Student: What surface of the target does this nanobody cover?

Tutor: A helical face and neighbouring loops on a response regulator from the Parcubacteria group, with hydrophobic side chains bordered by charged ones. Structures and binding effects here are all predictions and may be mistaken.

Student: These are the sequences, numbered sequentially rather than by an antibody scheme.

Target: MNTKVKILIIEDDKDQIFMYRFKFEKEGFAFFSARTGAEGIKTAKTEKPDLILLDLILINESGVDILEKLKADEAVKNIPVIILTNLAKKELKARAQELGIVDFIIKTQILPAELVARVKKALKI

Starting binder: QVQLVETGGGLVQAGGSLRLSCAASGNISSIHVMGWFRQAPGKQRELVAAIYRDGEAPYADSVKGRFTISRDNTKGSVYLQMNSLKPEDTAVYYCAAGVSPYFGARFAYWGRGTQVTVSS

Predicted complex (target, then binder):
Amino acid sequence: MNTKVKILIIEDDKDQIFMYRFKFEKEGFAFFSARTGAEGIKTAKTEKPDLILLDLILINESGVDILEKLKADEAVKNIPVIILTNLAKKELKARAQELGIVDFIIKTQILPAELVARVKKALKI
Amino acid sequence: QVQLVETGGGLVQAGGSLRLSCAASGNISSIHVMGWFRQAPGKQRELVAAIYRDGEAPYADSVKGRFTISRDNTKGSVYLQMNSLKPEDTAVYYCAAGVSPYFGARFAYWGRGTQVTVSS
Repeated sequence: MNTKVKILIIEDDKDQIFMYRFKFEKEGFAFFSARTGAEGIKTAKTEKPDLILLDLILINESGVDILEKLKADEAVKNIPVIILTNLAKKELKARAQELGIVDFIIKTQILPAELVARVKKALKI
Repeated sequence: QVQLVETGGGLVQAGGSLRLSCAASGNISSIHVMGWFRQAPGKQRELVAAIYRDGEAPYADSVKGRFTISRDNTKGSVYLQMNSLKPEDTAVYYCAAGVSPYFGARFAYWGRGTQVTVSS
């Protein structure tokens, strides 16, 4: 039985989740989504994704705070995190890099196939 | 600038069919993706189906097998064939267009919507 590689996106925009899901599932990934940090952490613990895509801009919360919580939690801290965001503030990028993210991607500067390729690169597949 | 106009909504009995049409005008060549959204009373607007320039077309799970999105690249038109309609398909249906091939781009242009009502 093939076990699909699991991707979790933490993103509050339902339309973007829909579009990302289509592309990743077409490429053979299992795709999970969470629209809040609390949901994201719970889903990470339950589904144990192989990689997390995290938007730094979320309604009523900071993506950097979510990243800090992910990296502090023993159950999920080793899951690779790629930041996928439109926010390019250098201080937030530097802080995310200090927390050990594996890539930082601006959503409006990446094509769908390129995003899939970056995920595969981060997973060494 | 892109303008979108929906037609084809109406009242239909459960199990019936409707075909929605969306005509695009203006800078049609800039459109990379078109989609149909719907919003039922008291609910959030949801993406029902989208179609990329190359013809790939994702669908919401609730409509897979019943709805078909199609596109006439020469006319800049998009269509939604809705078969086996159910009362829960009742909503205002909106045509939308995105002009960027990148992720993170939003559907920038929207039609006024057309009402679809499915009676039991």

Each variant is compared with the template, the best design so far. Does E56R send binding up, down or nowhere?

Tutor: Far down, by prediction. The binder's Glu56, in CDR2, rests against the target's Phe22 and forms a salt bridge with Lys26. Arginine leaves no reliable pose, plausibly because it turns that attraction into repulsion.

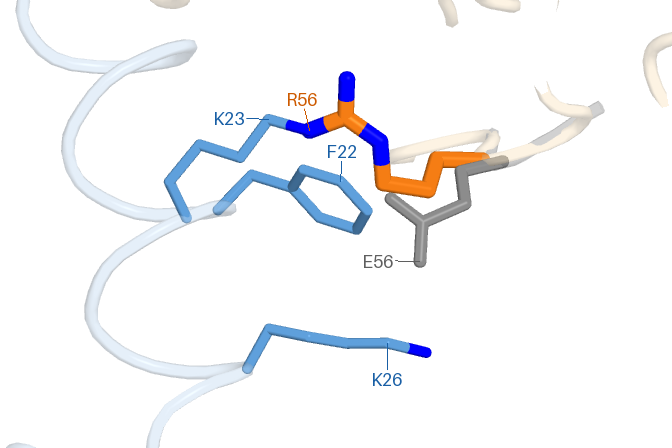
E56R overlaid on the earlier pose near Phe22, Lys23 and Lys26, with the old side chain gray, the new one orange and target residues blue. These views use one predicted model apiece and draw its polar contacts as dashes; the text counts only contacts that most of the models share.

Student: Is Y102R, in CDR3, worth making?

Tutor: Probably not; binding is predicted to fall. Tyrosine and arginine both lie along the target's loop from Thr108 to Leu111, so the contacts don't explain it. A positive charge may be unwelcome near the target's Lys107.

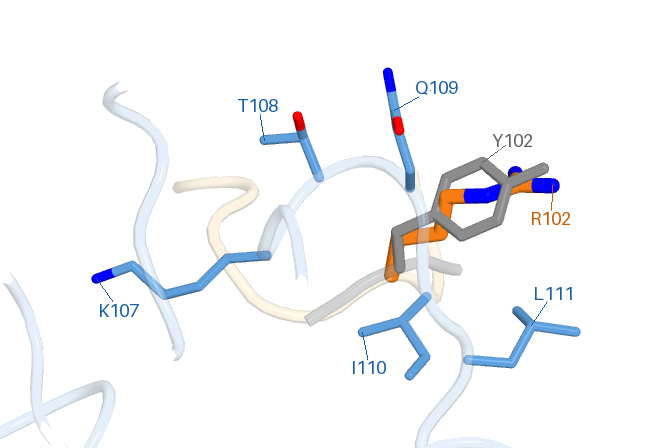
Y102R beside the target's loop from Lys107 to Leu111.

Student: With Y52R, P101S, Y102F and F103N together, is binding tighter or looser?

Tutor: Much looser in the prediction, with no dependable pose. In the template, the binder's Tyr52 covers the target's Met19 and Phe22, Pro101 meets Leu111, and Phe103 nestles against Tyr20, Lys23, Pro112 and Leu115. Making all three polar probably costs hydrophobic contact, but no single substitution can be blamed.

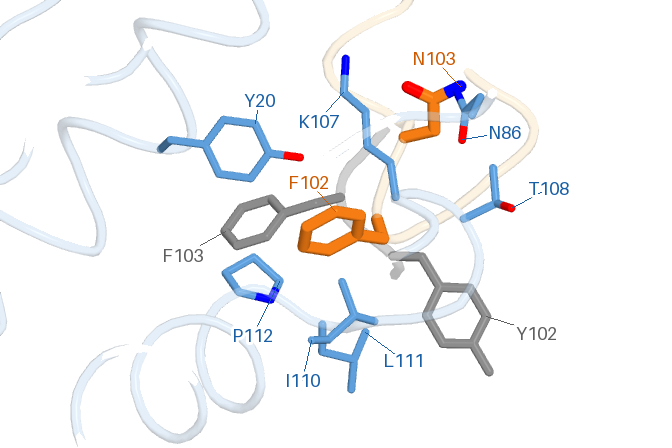
F103N and Y102F with target residues including Tyr20, Ile110, Leu111 and Pro112.

Student: Do A50L and P101A make a better or a worse binder?

Tutor: Neither; predicted binding stays comparable. Leu50 in CDR2 touches the target's Met19, as alanine does, while Ala101 only grazes Leu111 and Pro112. The binder's Tyr52 loses Met19, and its Gly104 loses a backbone hydrogen bond to Gln16. The template stays.

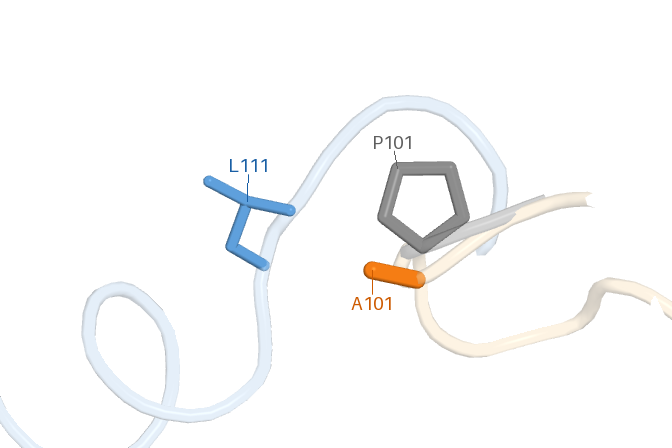
P101A beside the target's Leu111.

Student: Up, down or flat after E56D and A105Q?

Tutor: Up, as modelled, and this becomes the template. Asp56 keeps the salt bridge and Phe22 contact, and also packs against the target's Lys26. In CDR3, Ala105 brushes the target's Thr108, whereas Gln105 has no lasting partner, and Gly104 loses its bond to Gln16. The shorter acid may fit better, though neither substitution is tested alone.

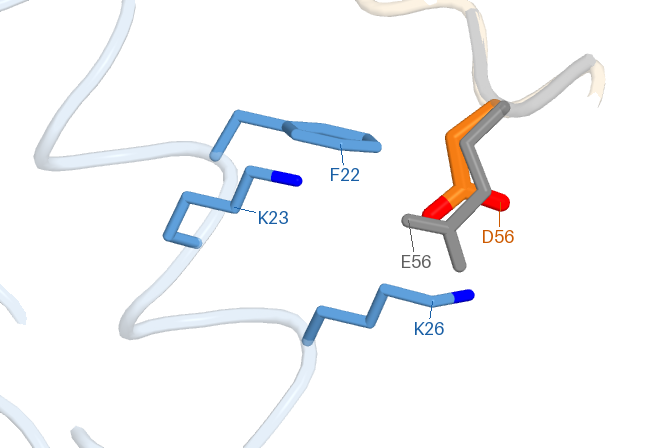
E56D beside the target's Phe22, Lys23 and Lys26.

Student: Is Y52G worthwhile?

Tutor: Probably not; weaker binding is expected. Tyr52 lies across the target's Met19, Phe22 and Lys23, and glycine has no side chain to replace it. The binder's Phe103 picks up Met19 and Gln105 reaches Thr108, but Phe103 loses Leu115 and its backbone hydrogen bond to Ile110. Uncovering the helix seems to outweigh the gains.

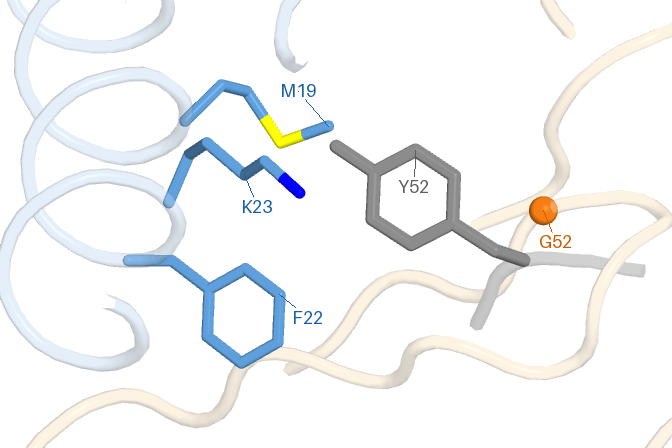
Y52G beside the target's Met19, Phe22 and Lys23.

Student: Does the variant with P58L and P101Y hold more tightly or more loosely?

Tutor: Far more loosely, the prediction says. Pro58 in CDR2 sits against the target's Phe18 and Phe22, and Pro101 against Leu111. With the larger residues no convincing pose emerges. Crowding or altered loop shape could be responsible, at either position.

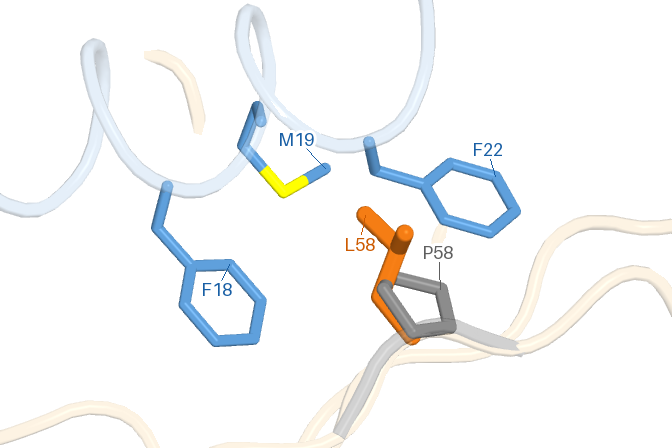
P58L overlaid on the earlier pose near the target's Phe18, Met19 and Phe22.

Student: Better or worse with Y52L?

Tutor: Better, by prediction, so Leu52 is carried forward. The contacts don't explain why: leucine only skims the target's Met19, giving up tyrosine's hold on Phe22 and Lys23. The binder's Ala50 also loses Met19, and Phe103 its bond to Ile110. Perhaps a medium-sized hydrophobic side chain sits more easily here than a ring.

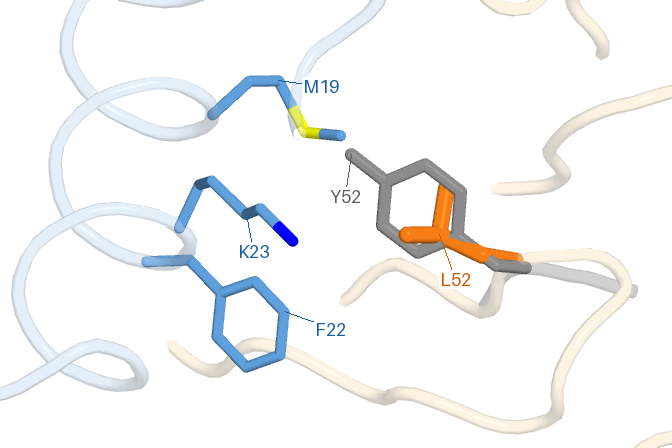
Y52L beside the target's Met19, Phe22 and Lys23.

Student: Which way does binding go after F103S?

Tutor: Sharply down, as computed. Phe103 presses against the target's Tyr20 and Pro112, while serine merely brushes Thr108. The pose shifts: the binder's Pro101 loses Leu111, and Tyr102 loses Gln109 and Ile110. Ala50 regains Met19, and Asp54 and Asp56 pair with the target's Lys23, without making up the loss. The ring appears to anchor CDR3.

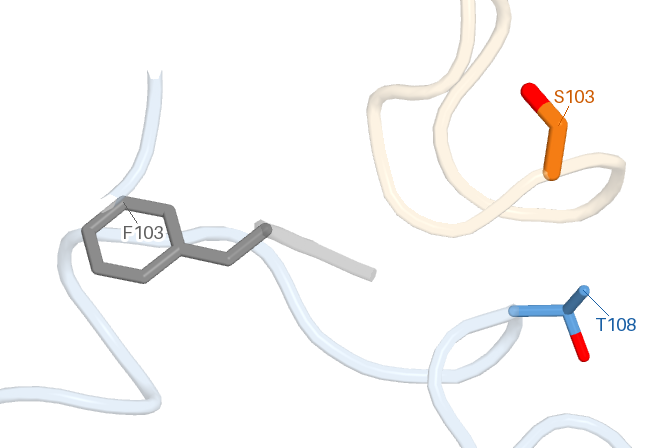
F103S near the target's Thr108, with the old binder overlaid on the new pose.

Student: Are L52W, P58I, P101G and G104I worth making together?

Tutor: Probably not; a large loss is predicted, and the pose is uncertain. The binder's Gly104 lies close to the target's Gln16, Tyr20, Asn86, Lys107 and Thr108, where isoleucine may not fit. Extra bulk at 52 and 58, or losing Pro101's contact with Leu111, could matter as much.

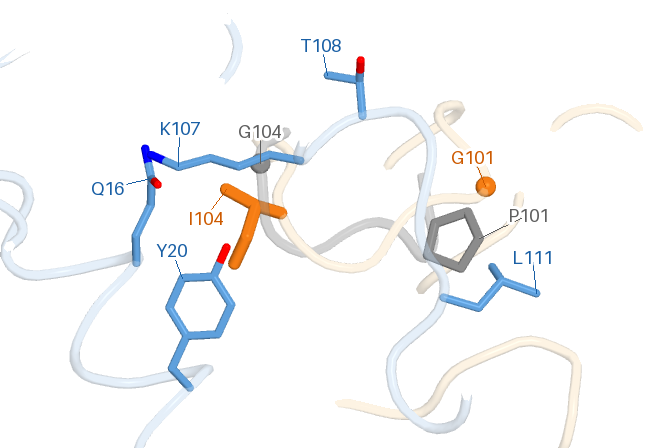
G104I and P101G with the target's Gln16, Tyr20, Lys107, Thr108 and Leu111.

Student: Tighter or looser with L52R, P58H, Y59K and Y102G?

Tutor: Predicted to be much looser, with no trustworthy pose. CDR2 gains positive charge opposite the target's Phe18, Met19 and Phe22, which Tyr59, Leu52 and Pro58 touch or graze in the template. Glycine also removes the side chain lining Thr108 to Leu111. These effects can't be separated.

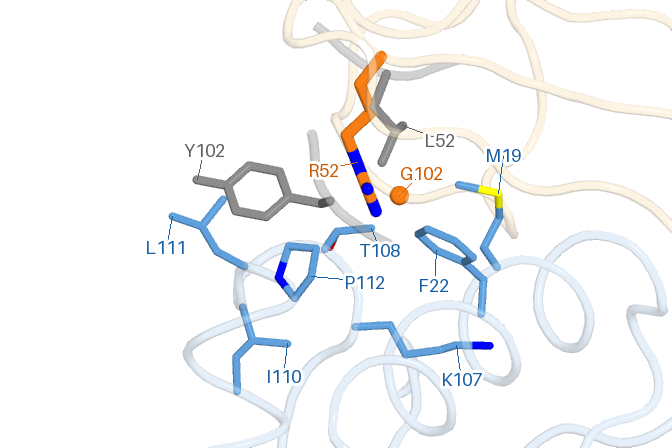
Y102G and L52R overlaid on the earlier pose near target residues including Met19, Phe22, Thr108 and Leu111.

Student: Do L52I and Y59F improve the binder or worsen it?

Tutor: Neither; expected binding is about the same. Ile52 meets the target's Met19 more fully than leucine, and Phe59 skims Phe18 just as tyrosine does. Such conservative swaps seem tolerated, but the template is unchanged.

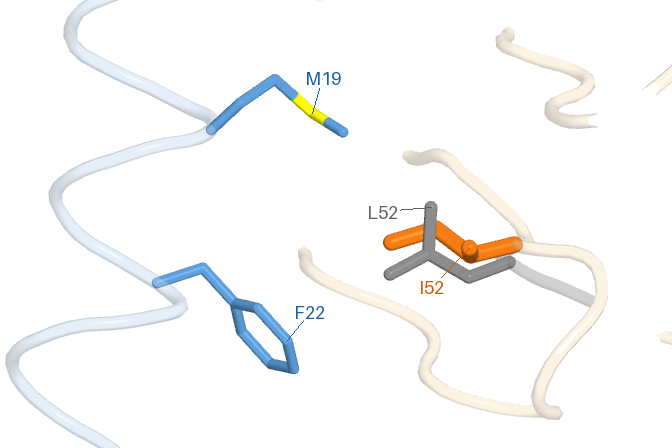
L52I beside the target's Met19 and Phe22.

Student: Up, down or flat for L52F, Y59Q, P101D and F103Y?

Tutor: Far down, in the model. Phe52 and the binder's Phe107 engage the target's Met19, and Gln59 still grazes Phe18. But Asp101 loses Leu111, and Tyr103 leaves Tyr20 and Pro112 for glancing contact with Lys107 and Thr108. The added polarity in CDR3 is a plausible cause, though not an isolated one.

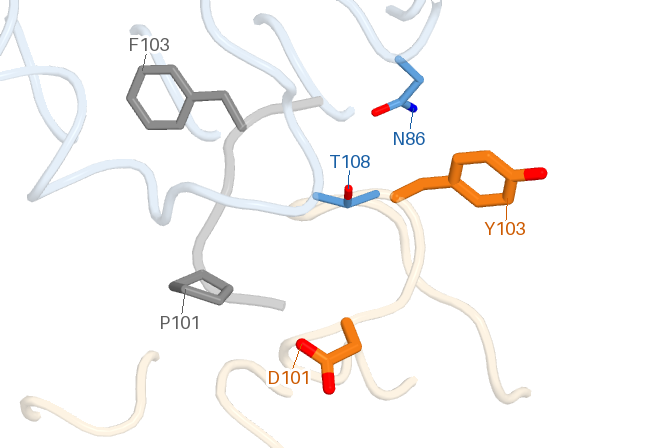
F103Y and P101D near the target's Asn86 and Thr108, with the old binder overlaid on the new pose.

Student: What about S29F, P58G, Y102D and R106K: worth it?

Tutor: Probably, yes. A gain is predicted, and all four enter the template. Lys106 in CDR3 forms a salt bridge with the target's Asp13, which Arg106 only grazes in the outgoing template. Asp102 keeps just Thr108, and Gly58 has little contact with Phe18 and Phe22. The binder's Leu52 now reaches Phe22 as Asp56 leaves it, and Ala50 regains Met19. Position 29, in CDR1, has no steady contact either way. The salt bridge may help, but credit belongs to the set.

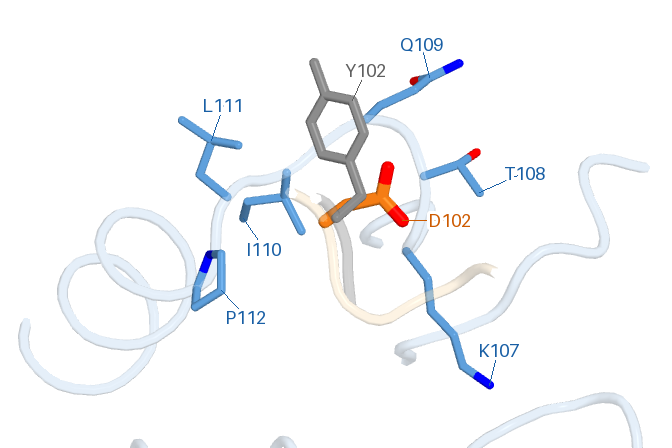
Y102D beside the target's residues from Lys107 to Pro112.

Student: Does L52N tighten or loosen binding?

Tutor: It is predicted to loosen it greatly, leaving no reliable pose. Leu52 rests on the target's Phe22. Asparagine is similar in size but polar, which suggests this spot needs hydrophobic character.

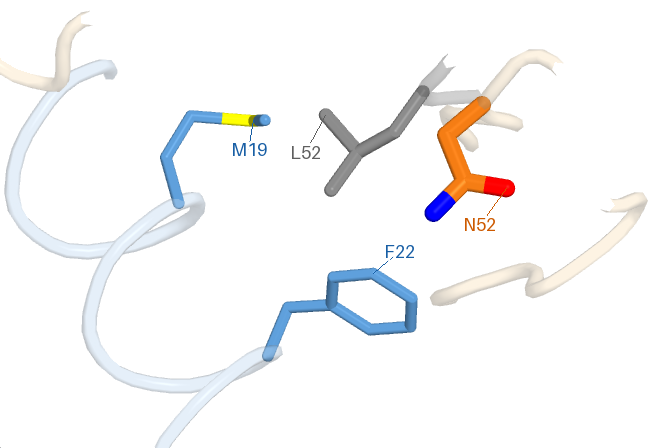
L52N beside the target's Met19 and Phe22.

Student: A better or a worse binder with P101I?

Tutor: Much worse, as modelled. Isoleucine fails to keep proline's contact with the target's Leu111. The binder's Gly104 also loses the backbone hydrogen bonds it makes to Gln16 and Asn86 in this template, and Gln105 loses Thr108. Since alanine is tolerated alongside A50L, the branched bulk may be distorting CDR3.

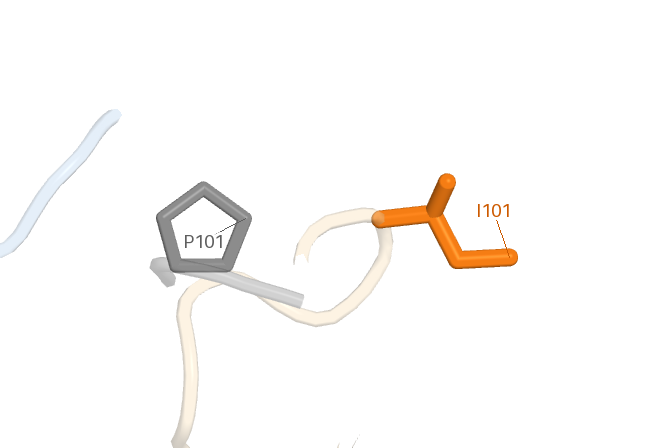
P101I with the old binder overlaid on the new pose, and no target residue near enough to draw.

Student: Where does binding go after D56V, G58N, D102N and G104D?

Tutor: Steeply down, by prediction, with no settled pose. Valine cannot keep Asp56's salt bridge to the target's Lys26, and Asp104 puts a charged side chain where glycine's backbone meets Gln16 and Asn86. Either could hurt, as could the asparagines facing Phe18, Phe22 and Thr108.

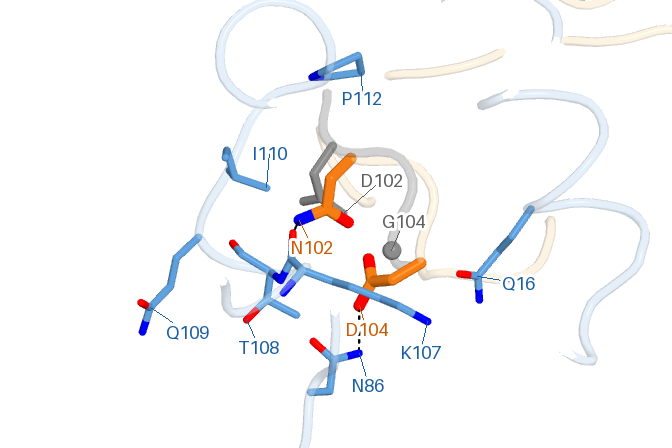
G104D and D102N with target residues including Gln16, Asn86, Lys107 and Thr108.

Student: Are G58K, Y59R, P101I and K106G worth trying?

Tutor: Probably not; binding is expected to fall heavily, and no credible pose appears. P101I is already damaging alone. Glycine also removes Lys106's salt bridge to the target's Asp13, and long positive side chains arrive near Phe18 and Phe22, but their share is unknown.

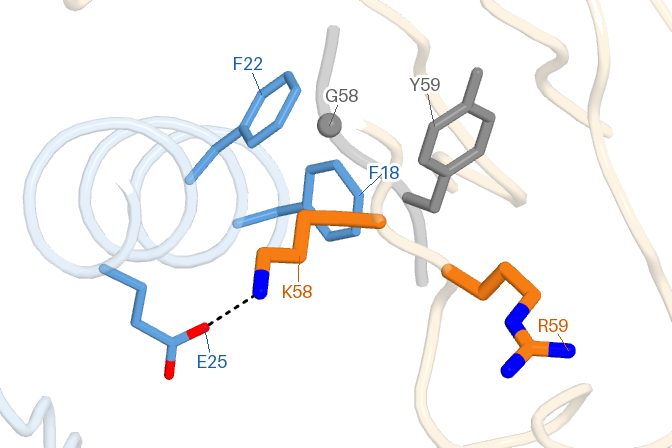
G58K and Y59R near the target's Phe18, Phe22 and Glu25.

Student: Which design comes out best overall?

Tutor: The one carrying S29F, Y52L, E56D, P58G, Y102D, A105Q and R106K. It is predicted to bind far better than the start, with a confidently modelled interface.

Its sequence: QVQLVETGGGLVQAGGSLRLSCAASGNIFSIHVMGWFRQAPGKQRELVAAILRDGDAGYADSVKGRFTISRDNTKGSVYLQMNSLKPEDTAVYYCAAGVSPDFGQKFAYWGRGTQVTVSS

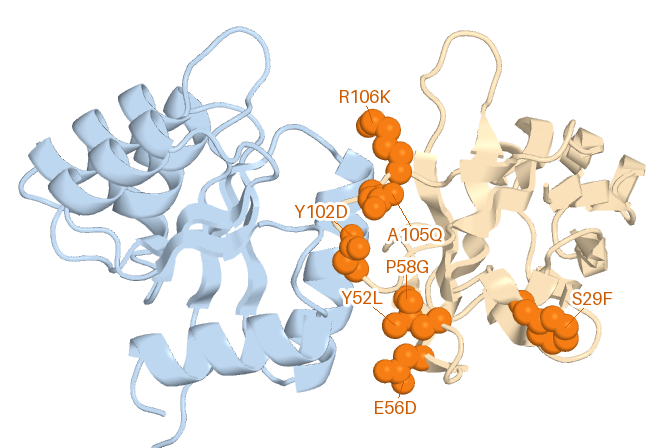
The final complex, with the target pale blue, the binder pale orange and side chains that differ from the start as orange spheres.

Student: So what does this target want from a binder?

Tutor: The predictions favor a hydrophobic centre flanked by salt bridges. The binder's Phe103 lies against the target's Met19, Tyr20 and Pro112, with a compact residue at 101, preferably proline, against Leu111. Gly104 offers its backbone to Gln16 and Asn86, while Asp102 and Gln105 touch Thr108.

Along the helix, they favor a medium aliphatic side chain at binder position 52, near Met19 and Phe22, with Ala50 on Met19. In the framework, Leu47 covers the target's Phe18, Phe37 meets Asp15, and Gln44 and Arg45 hydrogen-bond to Lys14, though these are never varied. At the edges, an acid at 56 pairs with the target's Lys26, and a lysine at 106 with Asp13.

They disfavor arginine at binder positions 56 and 102, glycine or asparagine at 52, isoleucine at 101 and serine at 103. Larger residues at 58 and 104 also look risky, although that evidence comes only from combined substitutions.